The target is an HTH arsR-type domain-containing protein from Candidatus Bathyarchaeota.

Target sequence: MTLQTSQQKMCFALNNPIRCWIIELLKSNSALSSHDLSNLLHISLGKCHYHLDNLTDLVKQDHENRYFLSKEGLKAFHLLVQT

Starting minibinder sequence: QPAFPEEEKRLLRAVARAAGSSSGPLGRLIERIVEIWDGRPGLSEEVQLQGSAIAGRVGFLLQQAASMSAAEIRAEVRELRRRVERLERRVRAQ

All structures and binding effects described here are predicted by computation; none has been measured.

## Variant 1

Q: How do E8Y and L11K in the binder's first helix, with F60L in its third, compare with the starting design?

A: The variant is predicted to bind far worse, so the starting design remains the reference, the best so far. Tyr8 reaches the target's Trp21 but lacks glutamate's hydrogen bond to Asn16. Lys11 trades packing on the target's Ile18, His42 and Ile43 for a bond to the His42 backbone, and Leu60 falls short of Ser28.

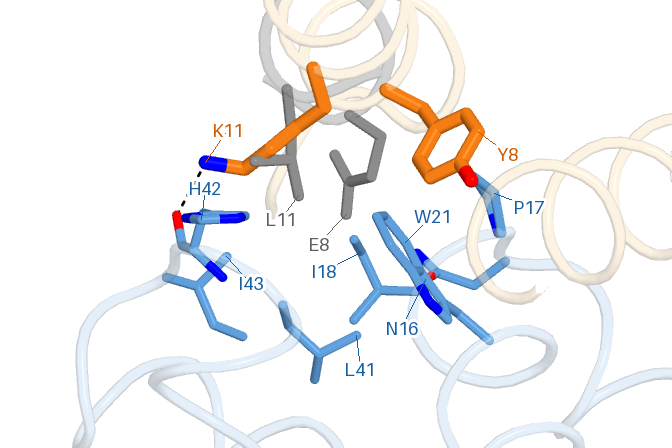
E8Y and L11K near Asn16, Ile18, Trp21 and His42, with old side chains gray, new ones orange and target residues blue. Dashes in these pictures mark polar contacts in a single prediction; the text follows the consensus of the predictions, so the two can differ.

## Variant 2

Q: What follows from F4E in the binder's opening loop, Q50A in helix 3 and R83H in helix 4?

A: Together they are predicted to be very harmful. Glu4 gives up packing on the target's Pro17 for a hydrogen bond to Asn16 and a salt bridge with Arg19. Ala50 only grazes the target's Thr83, and His83 loses arginine's bond to the Leu80 backbone. The new polar contacts apparently cannot compensate.

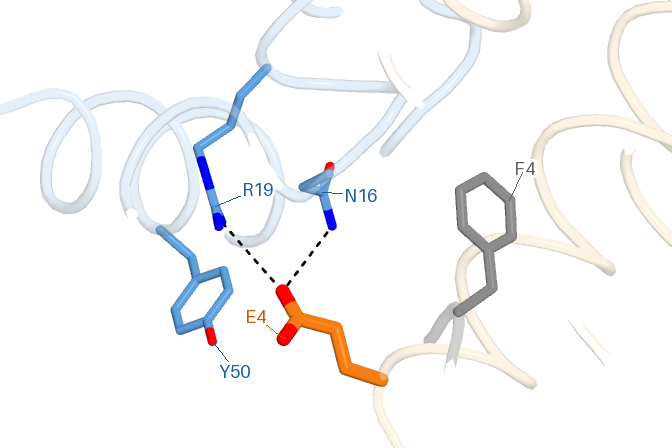
F4E near the target's Asn16 and Arg19, with the old binder overlaid on the new pose.

## Variant 3

Q: How does the binder fare with Q50K, A53G and R83Q?

A: It underperforms badly in silico. Lys50 and Gln83 only brush the target's last residues, and Gly53 lacks the methyl group that rested on the target's Leu80. All three replacements loosen the same patch, which may explain the drop.

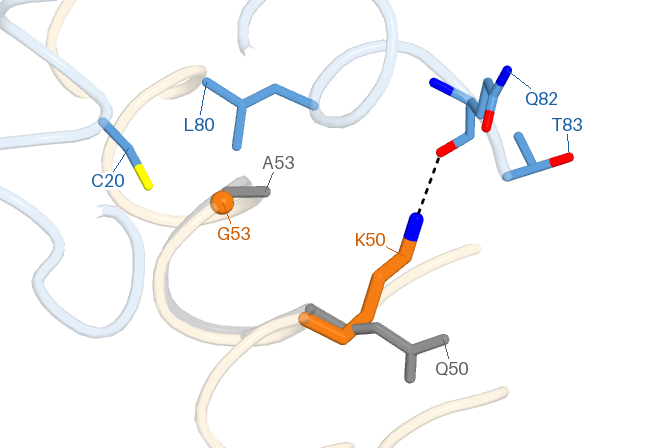
A53G and Q50K near the target's Cys20, Leu80, Gln82 and Thr83.

## Variant 4

Q: What do the loop replacements F4W and P5D do alongside G59L in helix 3?

A: This variant outperforms the starting design in silico and becomes the reference. Trp4 keeps the packing on the target's Pro17, while Asp5 makes no lasting contact. Leu59 lies against the target's Trp21, which glycine hardly reached. Binder Glu8 gains a hydrogen bond to His51, though helix 1 loses some packing. Covering Trp21 plausibly helps, but no replacement is tested alone.

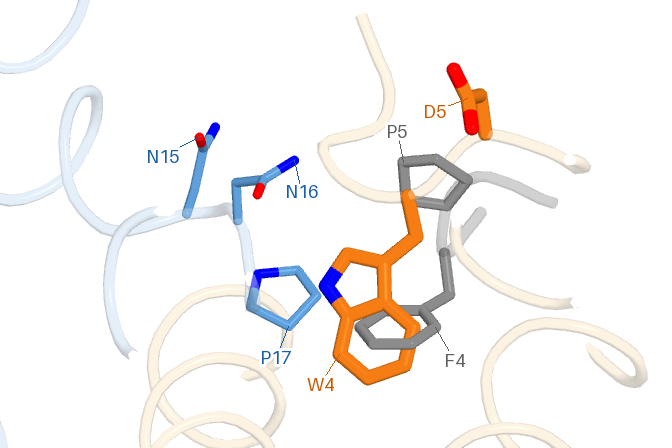
F4W and P5D near the target's Asn15, Asn16 and Pro17.

## Variant 5

Q: What if W4F restores the original loop residue, together with S52G and F60L?

A: The binder is much less likely to bind, by the model, and cannot be placed reliably. In the reference, Ser52 nestles against the target's Asn15, Asn16 and Pro17 and bonds to the Asn16 backbone. Glycine removes that side chain and may also destabilize helix 3.

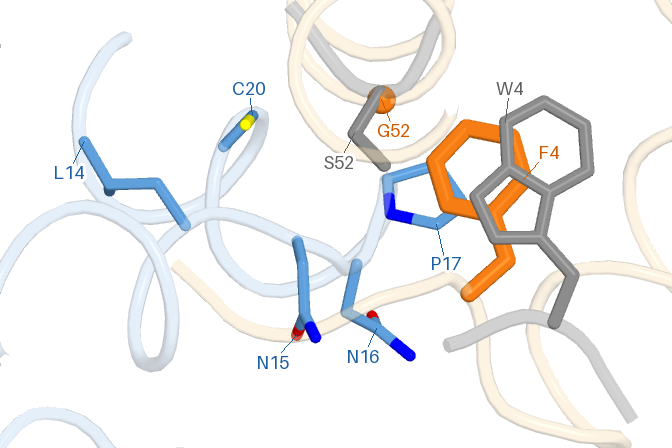
S52G and W4F near the target's Asn15, Asn16 and Pro17, overlaid on the reference pose.

## Variant 6

Q: How does helix 3 respond to R57I, L59K and F60L?

A: Predicted binding is far worse, and the binder's position is uncertain. Isoleucine cannot reproduce Arg57's salt bridge with the target's Glu24, lysine brings charge where Leu59 covered Trp21, and leucine offers less surface than Phe60. Their separate costs are unknown.

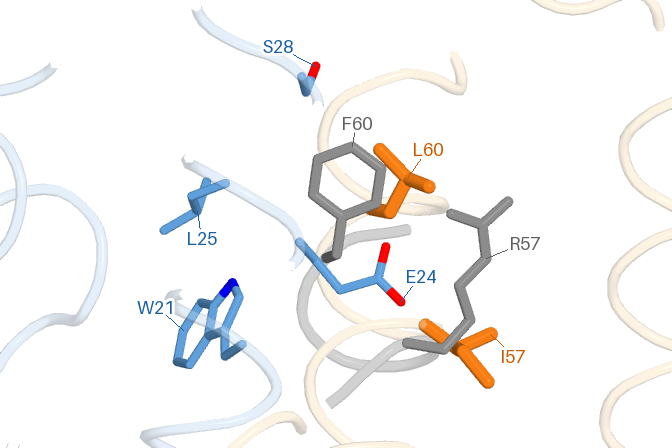
F60L and R57I near the target's Trp21, Glu24, Leu25 and Ser28, overlaid on the reference pose.

## Variant 7

Q: What is the effect of L11R, G56P and R83K?

A: The set is predicted to be severely harmful, leaving no trustworthy arrangement of the complex. Binder Gly56 sits within helix 3, facing the target's Pro17, Cys20 and Trp21, and proline could distort that helix. Arg83's backbone bonds to the target's Leu80 and Thr83 are also at stake.

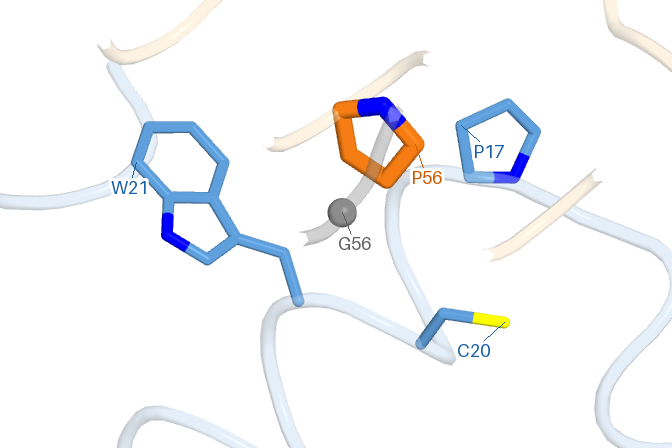
G56P near the target's Pro17, Cys20 and Trp21.

## Variant 8

Q: How do E8A, G56L and L59A compare with the reference?

A: They underperform by a wide margin in silico, with no dependable docking. Leucine may be too bulky for the space at binder position 56. The alanines also remove Glu8's bonds to the target's Asn16 and His51 and shorten the side chain covering Trp21.

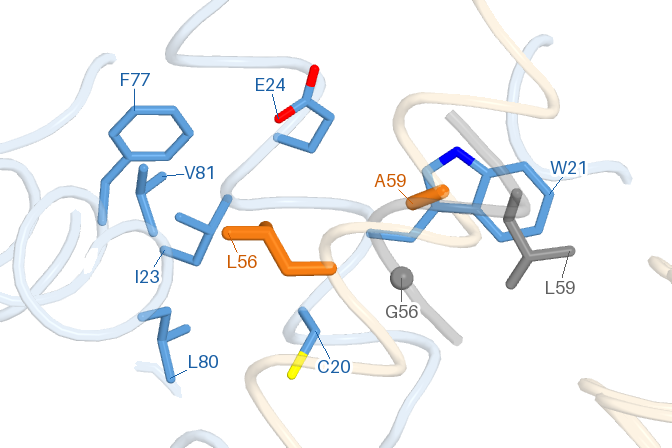
G56L and L59A near the target's Cys20, Trp21, Glu24 and Leu80.

## Variant 9

Q: What happens with A3R in the loop, plus L59G and F60E?

A: The variant is far less likely to bind, by the model. Arg3 preserves alanine's contacts with the target's Asn15 and Asn16. Gly59 largely leaves Trp21, although binder Leu12 and Val15 now reach it. Glu60 hydrogen-bonds to the target's Ser28, but its charge lies beside Glu24 and the nonpolar Leu25, probably a poor match.

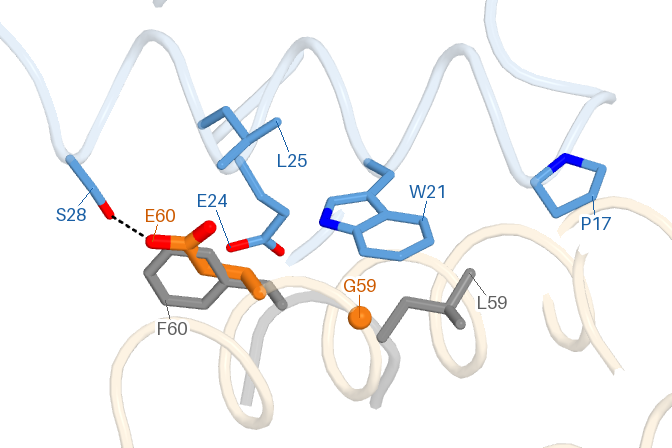
F60E and L59G near the target's Trp21, Glu24, Leu25 and Ser28.

## Variant 10

Q: What comes of combining E8Q, L49A and R57A?

A: The combination is predicted to be harmless, with no clear gain, so the reference stays. The binder shifts: Gln8 bonds to the target's Asn15 backbone, and Ala49 meets Cys11 and Leu80 instead of Leu14. Salt bridges to the target's Glu24 and Lys47 disappear, perhaps offset by new contacts from binder Leu11 and Glu46.

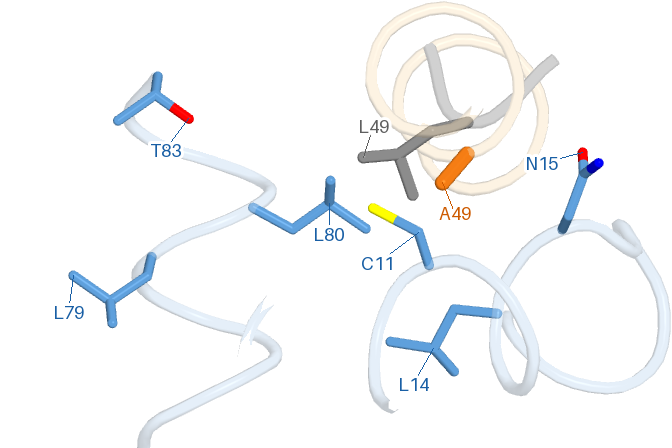
L49A near the target's Cys11, Leu14 and Leu80.

## Variant 11

Q: Where do A55L, R57H and R83I leave the binder?

A: It is predicted to bind much worse. Leu55 gains packing on the target's Pro17, and His57 replaces the Glu24 salt bridge with a hydrogen bond. Ile83, with no polar side chain, loses hold of the target's end. Since variant 10 tolerates losing that salt bridge, suspicion falls more on position 83 or crowding at 55.

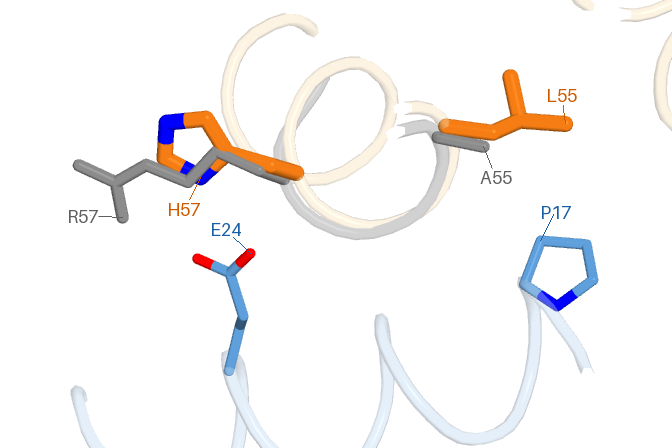
R57H and A55L near the target's Pro17 and Glu24.

## Variant 12

Q: How do E8S, L49F and F60V perform?

A: They underperform in silico. Phe49 spreads across the target's Cys11, Leu14, Leu79 and Leu80, but binder Gln50 comes off Thr83. Ser8 retains the bond to the target's Asn16 without reaching His51, and Val60 misses Ser28. Broader packing at one site does not carry the set.

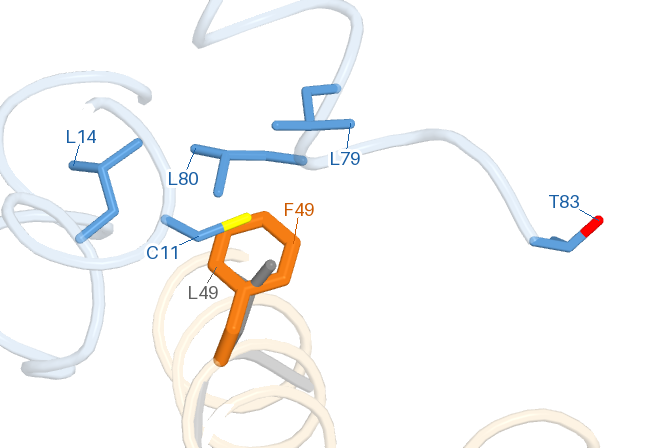
L49F near the target's Cys11, Leu14, Leu79 and Leu80.

## Variant 13

Q: What results from W4I, Q50T and R57N?

A: The binder is about as likely to bind as the reference, by the model, and the replacements are not kept. Ile4 still rests on the target's Pro17, Asn57 hydrogen-bonds to Glu24, and Thr50 only skims Thr83. This suggests that position 4 needs no aromatic ring and position 57 no charge.

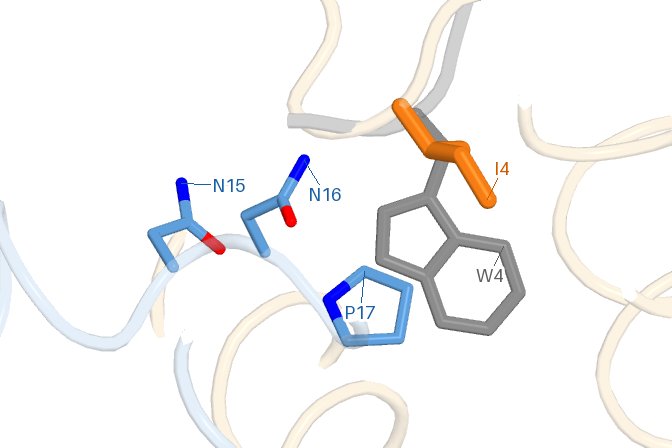
W4I near the target's Asn15, Asn16 and Pro17.

## Variant 14

Q: What do L49F, A53F and L59V do in helix 3?

A: They are predicted to be highly harmful, and no convincing complex emerges. Binder Ala53 already touches the target's Leu80, so a ring there may not fit. Phe49 docks in variant 12, making it a weaker suspect, while Val59 may cover the target's Trp21 less well.

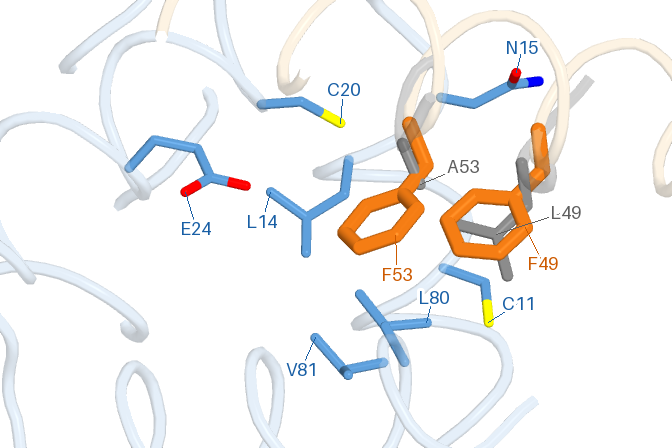
L49F and A53F near the target's Cys11, Leu14, Cys20 and Leu80.

## Variant 15

Q: How does L49F fare with L11M and R83F?

A: The variant is predicted to bind worse. Met11 settles on the target's Ile43, and Phe49 again covers the patch around Leu14. Phe83 leans on the target's Thr83 but cannot make arginine's hydrogen bonds, and binder Ala53 moves from Leu80 to Thr83. Those losses may outweigh the added packing.

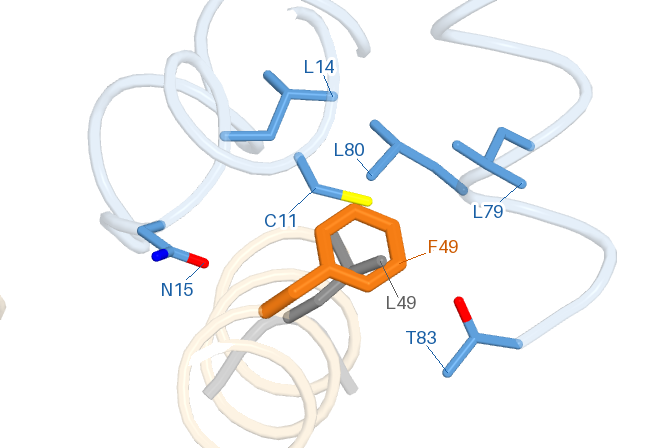
L49F near the target's Leu14, Leu79, Leu80 and Thr83.

## Variant 16

Q: What about E8D and V15M in helix 1, with G24A in helix 2?

A: These replacements are predicted to be helpful, and the variant becomes the reference. Asp8 keeps the bond to the target's Asn16 and exchanges His51 and Ile18 contacts for a salt bridge with Lys47. Met15 reaches the target's Trp21 and His42, where valine had no stable contact. Ala24, off the interface, might steady its helix. The credit cannot be divided.

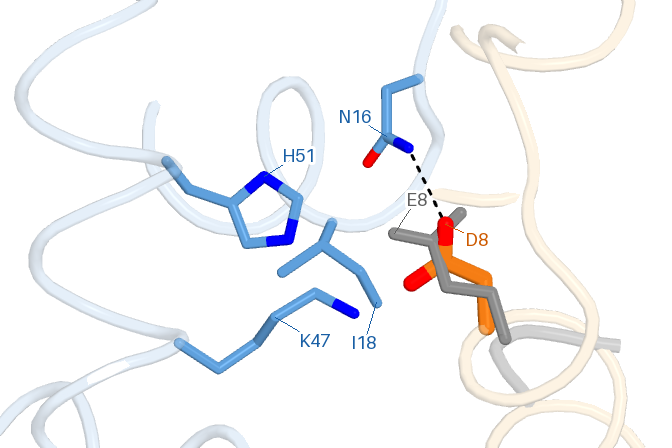
E8D near the target's Asn16, Ile18, Lys47 and His51.

## Variant 17

Q: How do A3E, G56A and L59G compare with this reference?

A: Binding is less likely, by the model. Glu3 loses alanine's packing on the target's Asn15 and backbone bond to Asn16. Ala56 fits against the target's Cys20 and Trp21, but Gly59 withdraws from Trp21. Binder Met15 also leaves His42, so the losses are spread out.

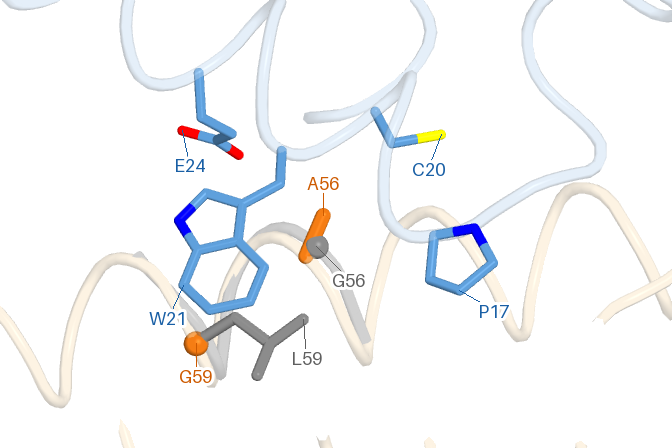
G56A and L59G near the target's Cys20, Trp21 and Glu24.

## Variant 18

Q: What happens with three tyrosines, W4Y, S52Y and R83Y?

A: The variant underperforms greatly in silico. Tyr4 keeps contact with the target's Pro17. Tyr52 packs where serine did but loses its bonds to the Asn15 and Asn16 backbone, and Tyr83 loses those to Leu80 and Thr83. Binder Gln63's bond to Trp21 also goes. Bulk seems a poor substitute for these hydrogen bonds.

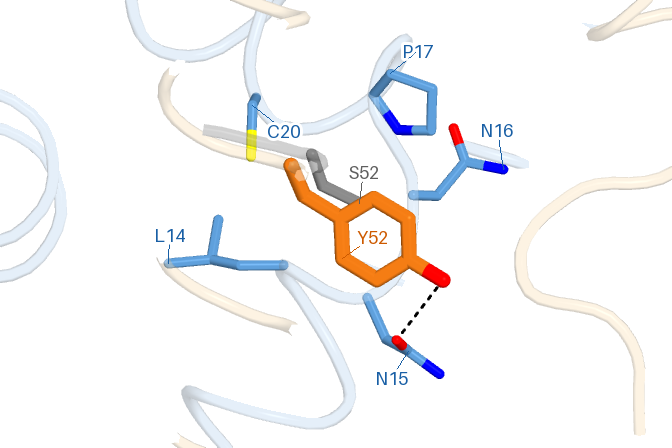
S52Y near the target's Asn15, Asn16 and Pro17.

## What this target favors

Variant 16 is the best design overall. It carries F4W, P5D, E8D, V15M, G24A and G59L and is predicted to bind better than the starting design.

Final sequence: QPAWDEEDKRLLRAMARAAGSSSAPLGRLIERIVEIWDGRPGLSEEVQLQGSAIAGRVLFLLQQAASMSAAEIRAEVRELRRRVERLERRVRAQ

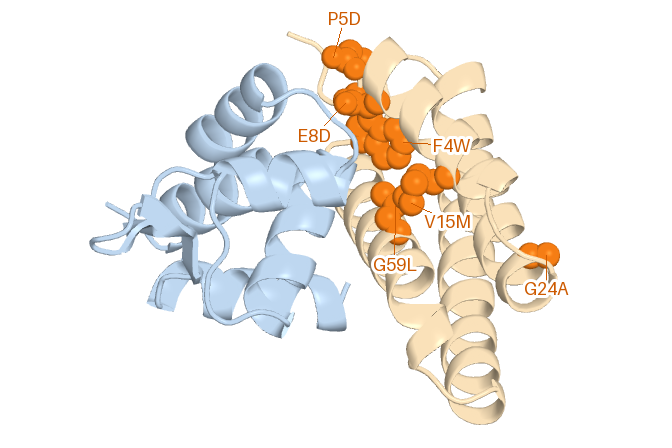
The final complex, with the target pale blue, the binder pale orange and side chains that differ from the start as orange spheres.

The predictions favor nonpolar cover for the target's Pro17, from binder positions 4 and 12, and for Trp21, from Met15 and Leu59, with Gln63 adding a hydrogen bond. They favor Phe60 across the target's Glu24, Leu25 and Ser28, and acidic side chains at binder positions 5, 7 and 8 facing Lys47. Binder Ser52 and Arg83 supply hydrogen bonds to the target's backbone, while Leu49 and Ala53 rest on Leu14 and Leu80. Positions 50 and 57 appear more forgiving.

The predictions disfavor bulk at binder positions 52, 53 and 56, proline within helix 3, and replacing Ser52, Leu59, Phe60 or Arg83. Because every variant combines several replacements, each preference remains an inference.